# A minibinder against a C-type lectin domain-containing protein

The surface this binder covers has two main parts: an extended strand at the target's N-terminus, and a patch where a helix and several loops meet the C-terminal tail. The target is a C-type lectin domain-containing protein from Eutheria, possibly just one domain of it. The 73-residue minibinder pairs its first strand with the target's strand and lays its third strand and helix over the patch.

Target sequence: MTSEITYAEVRFQNESKFSGINSASSAETAWSCCPKNWKPFSSNCYFISTESASWQNSEKDCARMEAHLLVINTQEEQDFIFQNLQEESAYFVGLSDPEGQRHWQWVDQTPYNESSTFWHPQEPSDPNERCVVLNFRKTPKRWRWGWNDVHCVVRQRSVCEMMKIHL

Starting binder: MKEKHIFIADLTIKTEGNKITANEKITYEGPKETVTFTREFTVEAPKNKEKVIKKIQKHFLKWLDFLIKFLTQ

Folding the sequences together gives this model.
């Protein structure tokens, strides 16, 4: 079924305060940035949600910002993310098992590599838990962040990821 | 019965010295929800401020095009 736009309006507003320094020469400049409240790391921007939603609604919220749920590629990326999370909360990432057969899939089709995972000990534990969160778990010897499978319909916070904006 | 899909896209660009700040706002009113998306970013552009402003406008229109497709498909 095809939906069509009822109305669309685009409004541009330019506000200038002082004529700054003017350059006489033209040079091509590559510039990259993250939106306000998104945290930069390497070539990406990360948004850590304070609102909770199901896994599917969390991914939809990321997609509306041209992002996706977090895909963890390296230890360094994971360490950066963990430094920015609250220990009392759990955060969806972009890893799921849609068919319930322990065939974990990243939302961006990055191949799942079992030798490069960060599951808590004895996780994943339940074939009905088909979505993944980052959560902080206390053990007798130390506290650590890791991956835990959960039901996809439980409401959790989330982490969105996108590439830096290149201008 | 036709579904209502209304988009209002506002881009405000503020220039002060070498800094260009873009405030992007897209309000969507659809059959199941009304929602506002906002992004803000700042760029230091000591040269070619007008070229950077044009790139920001193009980037904003691409985001609007993406949202139209994402929310109405």
């Amino acid at each position: 079924m095809t939906s069509e736009i009822t109305y669309a309006e685009v409004r541009f507003q330019n506000e200038s305060k002082f004529s700054g320094i003017n350059s006489a020469s033209s040079a091509e400049t590559a510039w990259s940035c993250c939106p306000k409240n998104w945290k930069p790391f390497s070539s990406n921007c990360y948004f850590i949600s304070t609102e909770s939603a199901s896994w599917q609604n969390s991914e939809k919220d990321c997609a509306r910002m041209e992002a996706h749920l977090l895909v963890i590629n390296t230890q360094e990326e994971q360490d950066f993310i963990f430094q920015n999370l609250q220990e009392e909360s759990a955060y969806f990432v972009g890893l799921s098992d849609p068919e319930g057969q322990r065939h974990w899939q990243w939302v961006d089709q990055t191949p799942y590599n079992e030798s490069s995972t960060f599951w808590h000990p004895q996780e994943p534990s339940d074939p009905n838990e088909r979505c993944v969160v980052l959560n902080f778990r206390k053990t007798p010897k130390r506290w650590r962040w890791g991956w835990n499978d959960v039901h996809c319909v439980v409401r959790q916070r989330s982490v969105c990821e996108m590439m830096k904006i290149h201008l | 019965m036709k579904e209502k899909h209304i988009f209002i896209a506002d881009l405000t660009i503020k220039t002060e010295g070498n800094k260009i700040t873009a405030n992007e706002k897209i309000t969507y009113e659809g059959p199941k929800e009304t929602v506002t998306f906002t992004r803000e970013f700042t760029v230091e552009a000591p040269k070619n401020k007008e070229k950077v402003i044009k790139k920001i406008q193009k980037h904003f229109l691409k985001w609007l095009d993406f949202l139209i497709k994402f929310l109405t498909q």

Every structure and outcome here is computed, and nothing has been measured. Each trial mutates the reference, meaning the best design so far.

## The paired strand and the target's tail

What happens with I8->K in the binder's first strand and V43->E in its third? The pair is predicted to destabilize the complex greatly. In the reference, I8 rests on target Y7 and V43 on target W31. The mutant cannot be placed reliably. Putting charges against aromatic rings is a plausible cause, though neither mutation can be singled out.

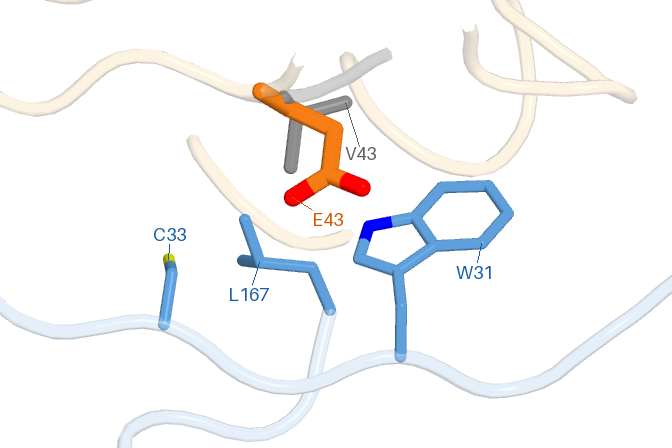
V43->E, with the old side chain gray, the new one orange, and target W31, C33 and L167 blue. Each close-up shows one of several predicted models, with close polar atoms joined by dashes; the text follows the consensus of the predictions, so the two can differ.

How do L11->V and I13->F fare, further along the first strand? Predicted stability stays about the same. Both positions keep their backbone hydrogen bonds, spanning target R11, Q13 and E15. Valine still meets target F12, and the new phenylalanine joins it without evident benefit.

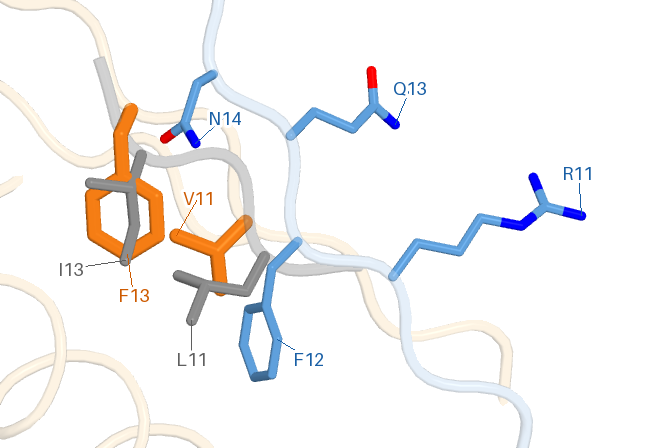
L11->V and I13->F beside target R11, F12, Q13 and N14.

What about H59->E, in the binder's helix? This is predicted to destabilize the complex. Histidine lies against target I165, while the glutamate variant has no dependable pose. A carboxylate probably suits that nonpolar neighbor poorly.

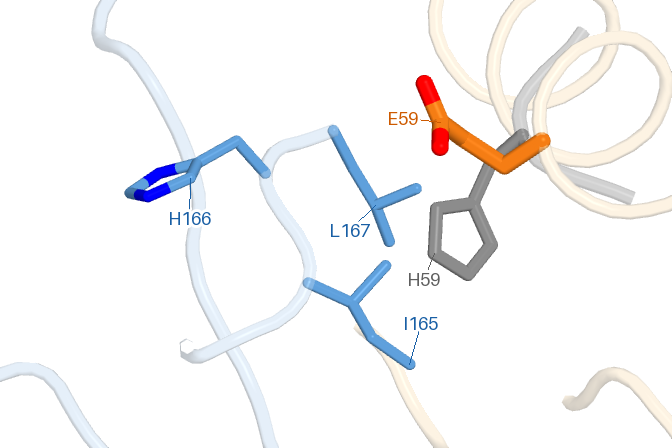
H59->E near target I165, H166 and L167.

Back on the first strand, what do E3->K and L11->I do? They leave predicted stability essentially unchanged. Position 3 trades a hydrogen bond to target T6 for backbone pairing with target S3 and I5. Isoleucine keeps leucine's contacts, although binder F60 loses touch with target F12.

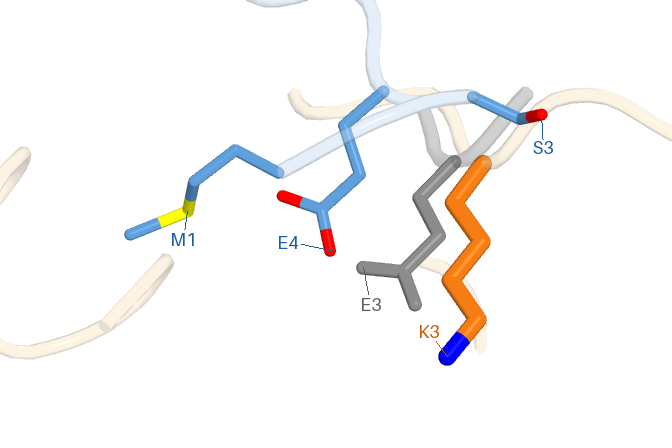
E3->K beside target M1, S3 and E4.

## The loop facing the third strand

Suppose E40->D shortens a third-strand side chain by one carbon: what follows? The prediction is a destabilized complex. E40 pairs with the backbone of target K36 and also leans against that residue. Aspartate keeps the charge, so reach or its weaker preference for strands may matter, but there is no trustworthy pose to check.

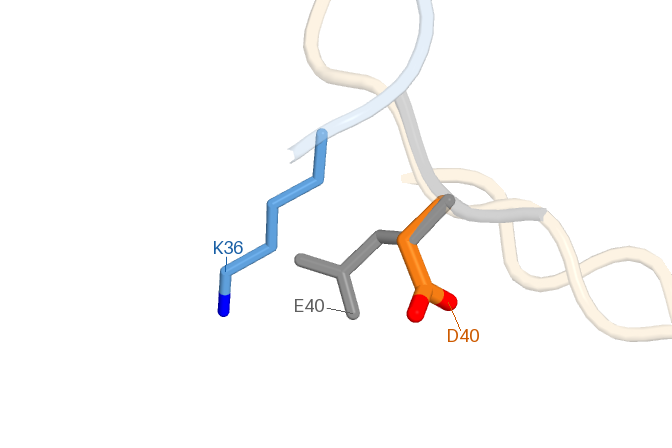
E40->D next to target K36.

And next door, F41->M? Modelled stability hardly moves. Phenylalanine contacts target C33, I165 and L167, and methionine retains C33 and I165. Binder E40 also gains a salt bridge to target K36. An aromatic ring seems unnecessary here.

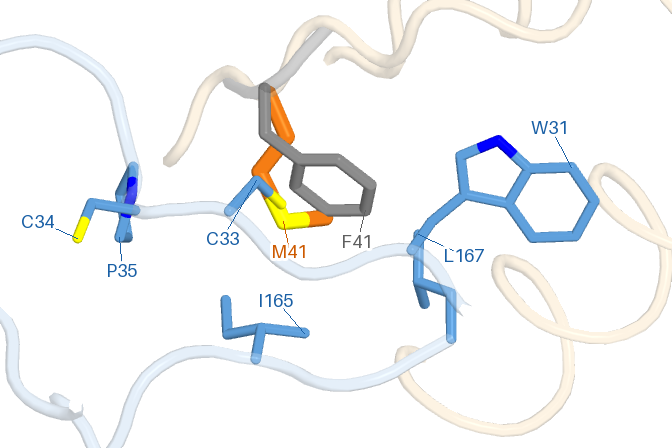
F41->M among target W31, C33, P35, I165 and L167.

## Across the binder's sheet and helix

What does I6->E do in the first strand? It is predicted to be roughly neutral. Isoleucine sits against target Y7, which glutamate only grazes, so this packing appears dispensable.

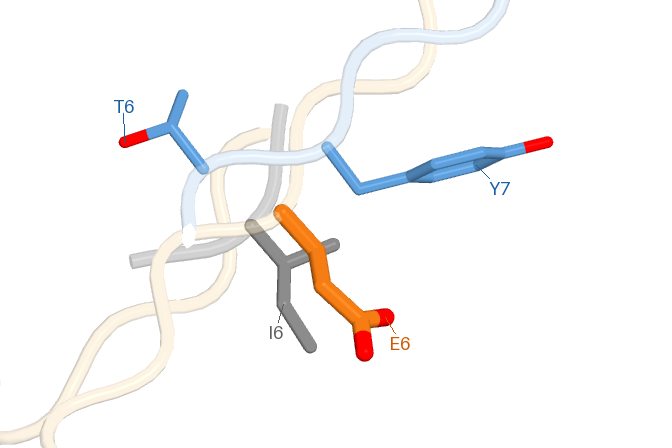
I6->E beside target T6 and Y7.

How does the helix respond to L64->I with F66->A? The complex is predicted to be about as stable as before. Isoleucine makes firmer contact with target V10, while alanine gives up the ring's packing against target A63 and E66. These effects may cancel, or both may be small.

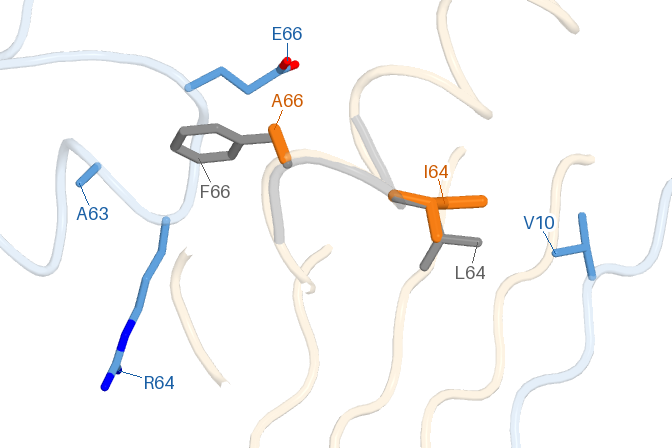
L64->I and F66->A with target V10, A63, R64 and E66.

What if F41->S in the third strand accompanies K49->R in the helix? A large destabilization is predicted, and no convincing bound arrangement emerges. K49 has no consistent target partner in the reference, whereas F41 nestles among target C33, I165 and L167. Small, polar serine is therefore the likelier cause, though it is not tested alone.

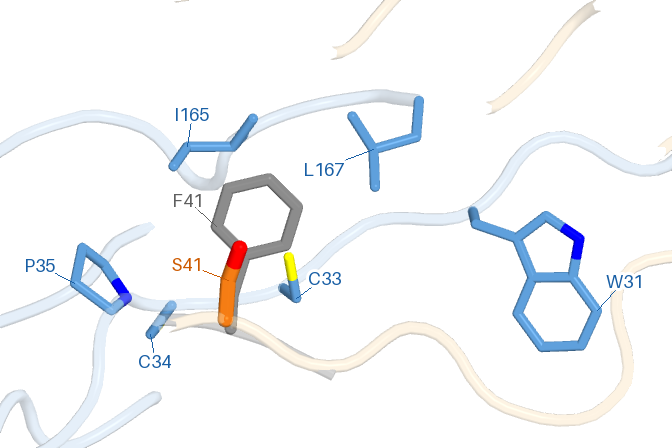
F41->S among target W31, C33, P35, I165 and L167.

Does F7->I, in the first strand, make a difference? Very little, by prediction. Backbone pairing with target Y7 and E9 persists as the side chain shifts from target A8 to I5. Such pairing uses main-chain atoms, which may explain the tolerance.

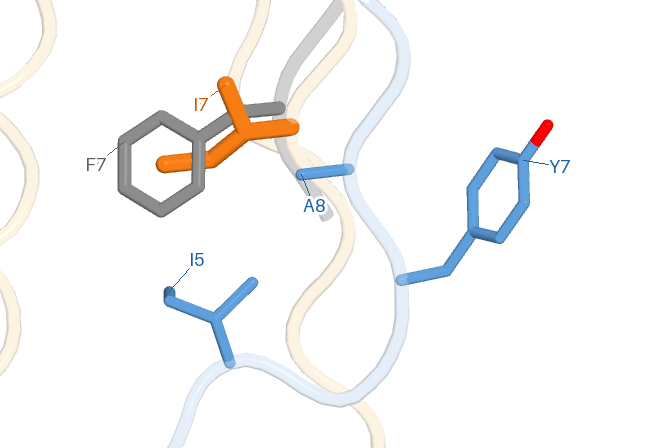
F7->I near target I5, Y7 and A8.

What comes of T38->S in the third strand plus T72->Y at the helix's end? Computed stability holds level. Either residue at position 38 only brushes target M65. Position 72 exchanges a faint contact with target S3 for faint ones with E4 and T6.

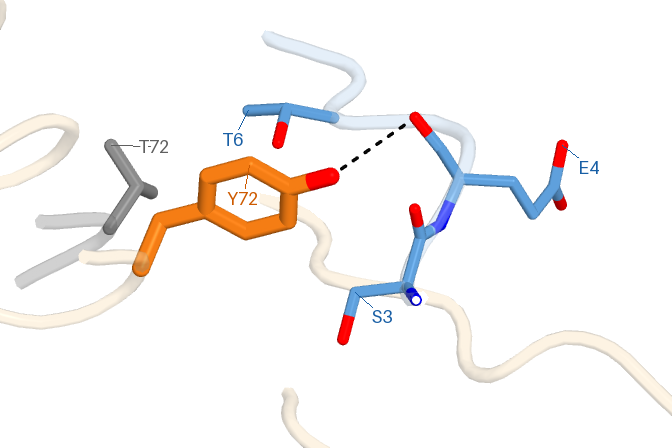
T72->Y near target S3, E4 and T6.

And a small residue there, T72->S? It is predicted neither to stabilize nor to destabilize the complex appreciably. Serine likewise skims target E4 and T6, suggesting that size matters little at this edge. The starting design is still the reference.

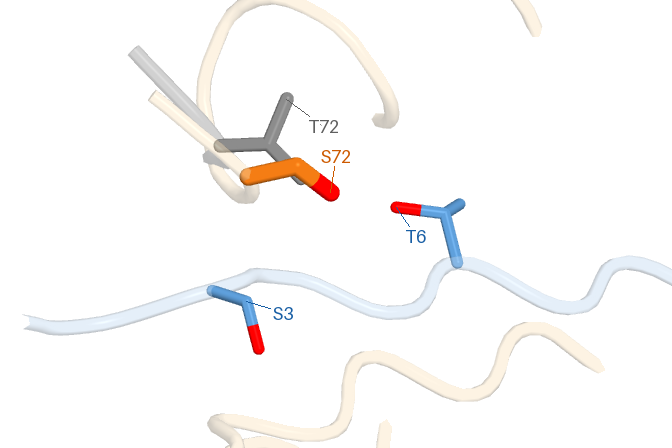
T72->S near target S3 and T6.

## The target's helix and the surrounding surface

What would you expect from V35->R in the third strand with W63->Y in the helix? Together they are predicted to stabilize the complex greatly, and both enter the reference. Arginine reaches target R64, which valine does not, although this brings like charges together. Tyrosine preserves tryptophan's hydrogen bond to the target R64 backbone and its packing against target E66. Elsewhere, binder V43 and H59 gain contact with target L167, and V43 with target C33. The patch may fit more snugly, but the local contacts do not explain so large a gain.

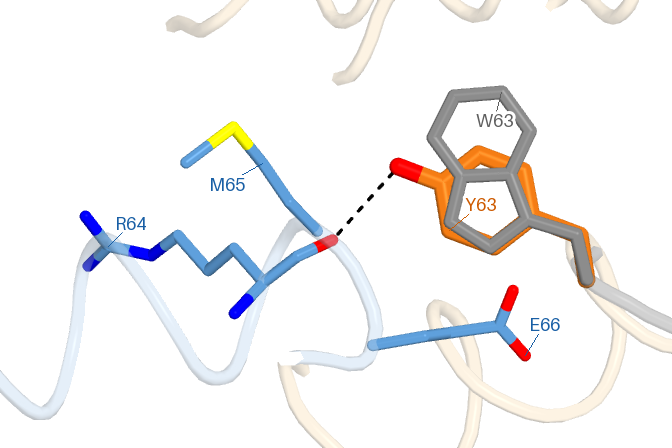
W63->Y beside target R64, M65 and E66.

What if R35->V restores the valine while K55->G removes a helix side chain? Predicted stability is much the same, so the reference keeps R35 and K55. Valine loses target R64, and glycine gives up lysine's packing against target W31 and L167. This hints that Y63 matters more than R35, though the accompanying glycine clouds the comparison.

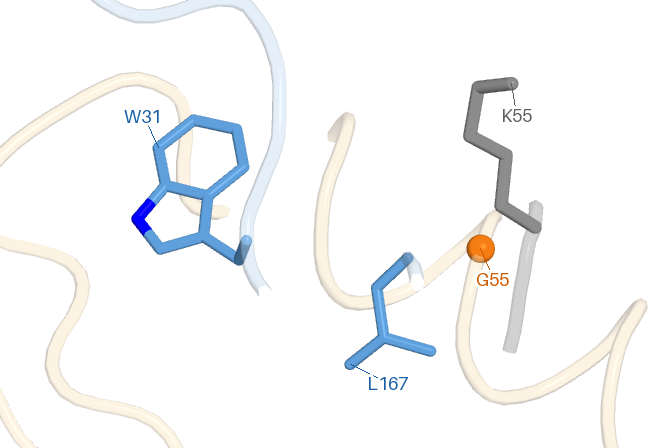
K55->G near target W31 and L167.

How about L71->D, near the end of the helix? It is predicted to stabilize the complex and is carried forward. Leucine scarcely reaches target R64, whereas aspartate forms a salt bridge with it. This mutation comes alone, and pairing opposite charges is the natural explanation.

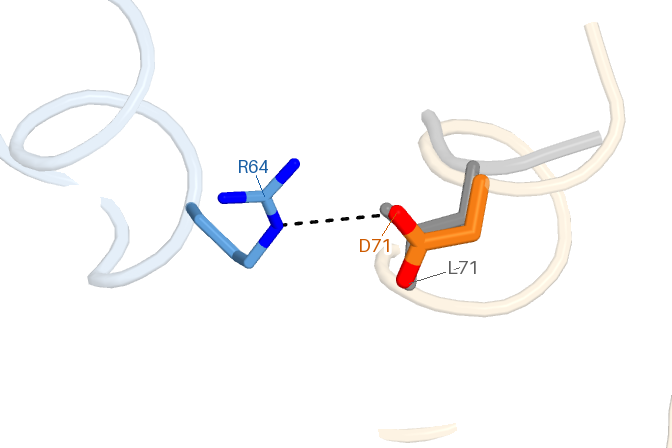
L71->D next to target R64.

What do K4->Y in the first strand and F41->L in the third do together? The prediction is a stabilized complex, and both join the reference. Tyrosine settles against target I5, which lysine only brushes. Leucine keeps target C33 and I165 and adds P35. Binder M1 gains backbone pairing with target S3, while binder R39 loses its salt bridge to target E66. Better nonpolar packing at either site could be responsible.

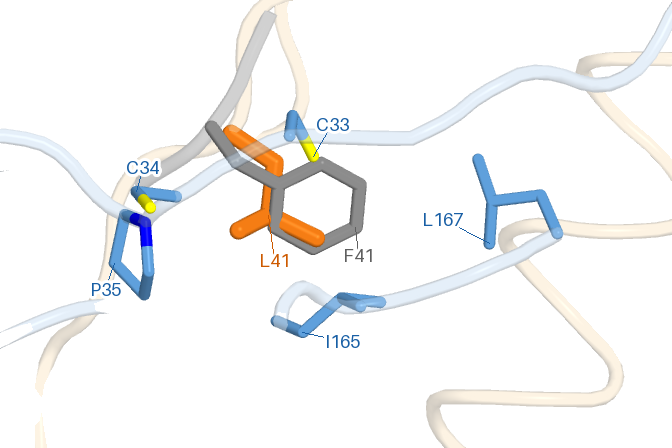
F41->L among target C33, P35, I165 and L167.

What does R35->Y do in the third strand? Predicted stability is about unchanged, and the reference stands. Tyrosine still lies against target R64, without the like-charge pairing. Binder E33 gains salt bridges to target K60 and R64, but binder E44, V52 and K55 lose contact with target W31, perhaps offsetting that.

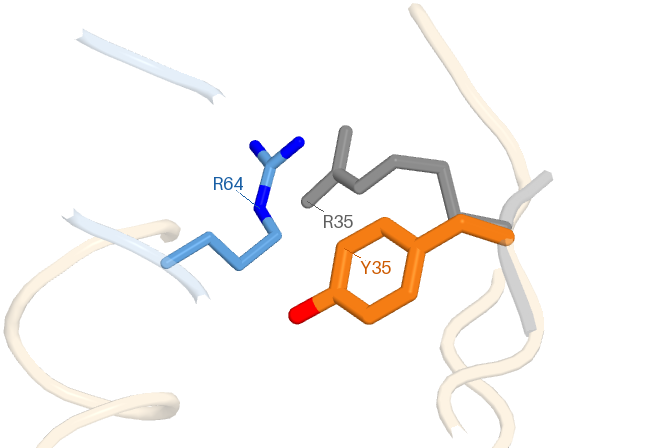
R35->Y next to target R64.

## The whole interface

The best design carries K4->Y, V35->R, F41->L, W63->Y and L71->D. Together these are predicted to stabilize the complex greatly relative to the start, and the interface is modelled with confidence.

Final binder: MKEYHIFIADLTIKTEGNKITANEKITYEGPKETRTFTRELTVEAPKNKEKVIKKIQKHFLKYLDFLIKFDTQ

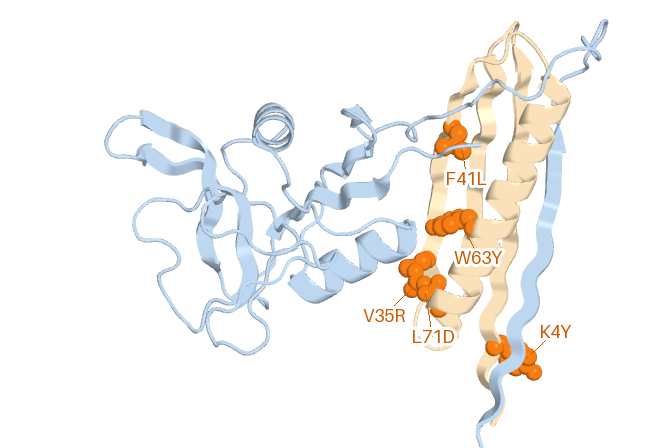
The final complex, with the target pale blue, the binder pale orange and side chains that differ from the start as orange spheres.

So what does this target want? The predictions favor a first strand whose backbone, at alternating positions from 1 to 13, pairs with target S3 through E15. Nonpolar swaps at binder positions 7, 11 and 13 are tolerated, and binder F60 and L61 cover target F12.

On the patch, they favor a sizeable hydrophobic residue at binder position 41, such as leucine, phenylalanine or methionine, against target C33 and I165. Around target R64, they favor aspartate at binder position 71 and an aromatic hydrogen-bond donor at 63, probably tyrosine. Binder positions 35 and 72 appear permissive.

The predictions argue against replacing binder H59 with glutamate or shortening E40 to aspartate. On the less direct evidence of paired mutations, they also argue against serine at binder position 41 and charges at positions 8 and 43.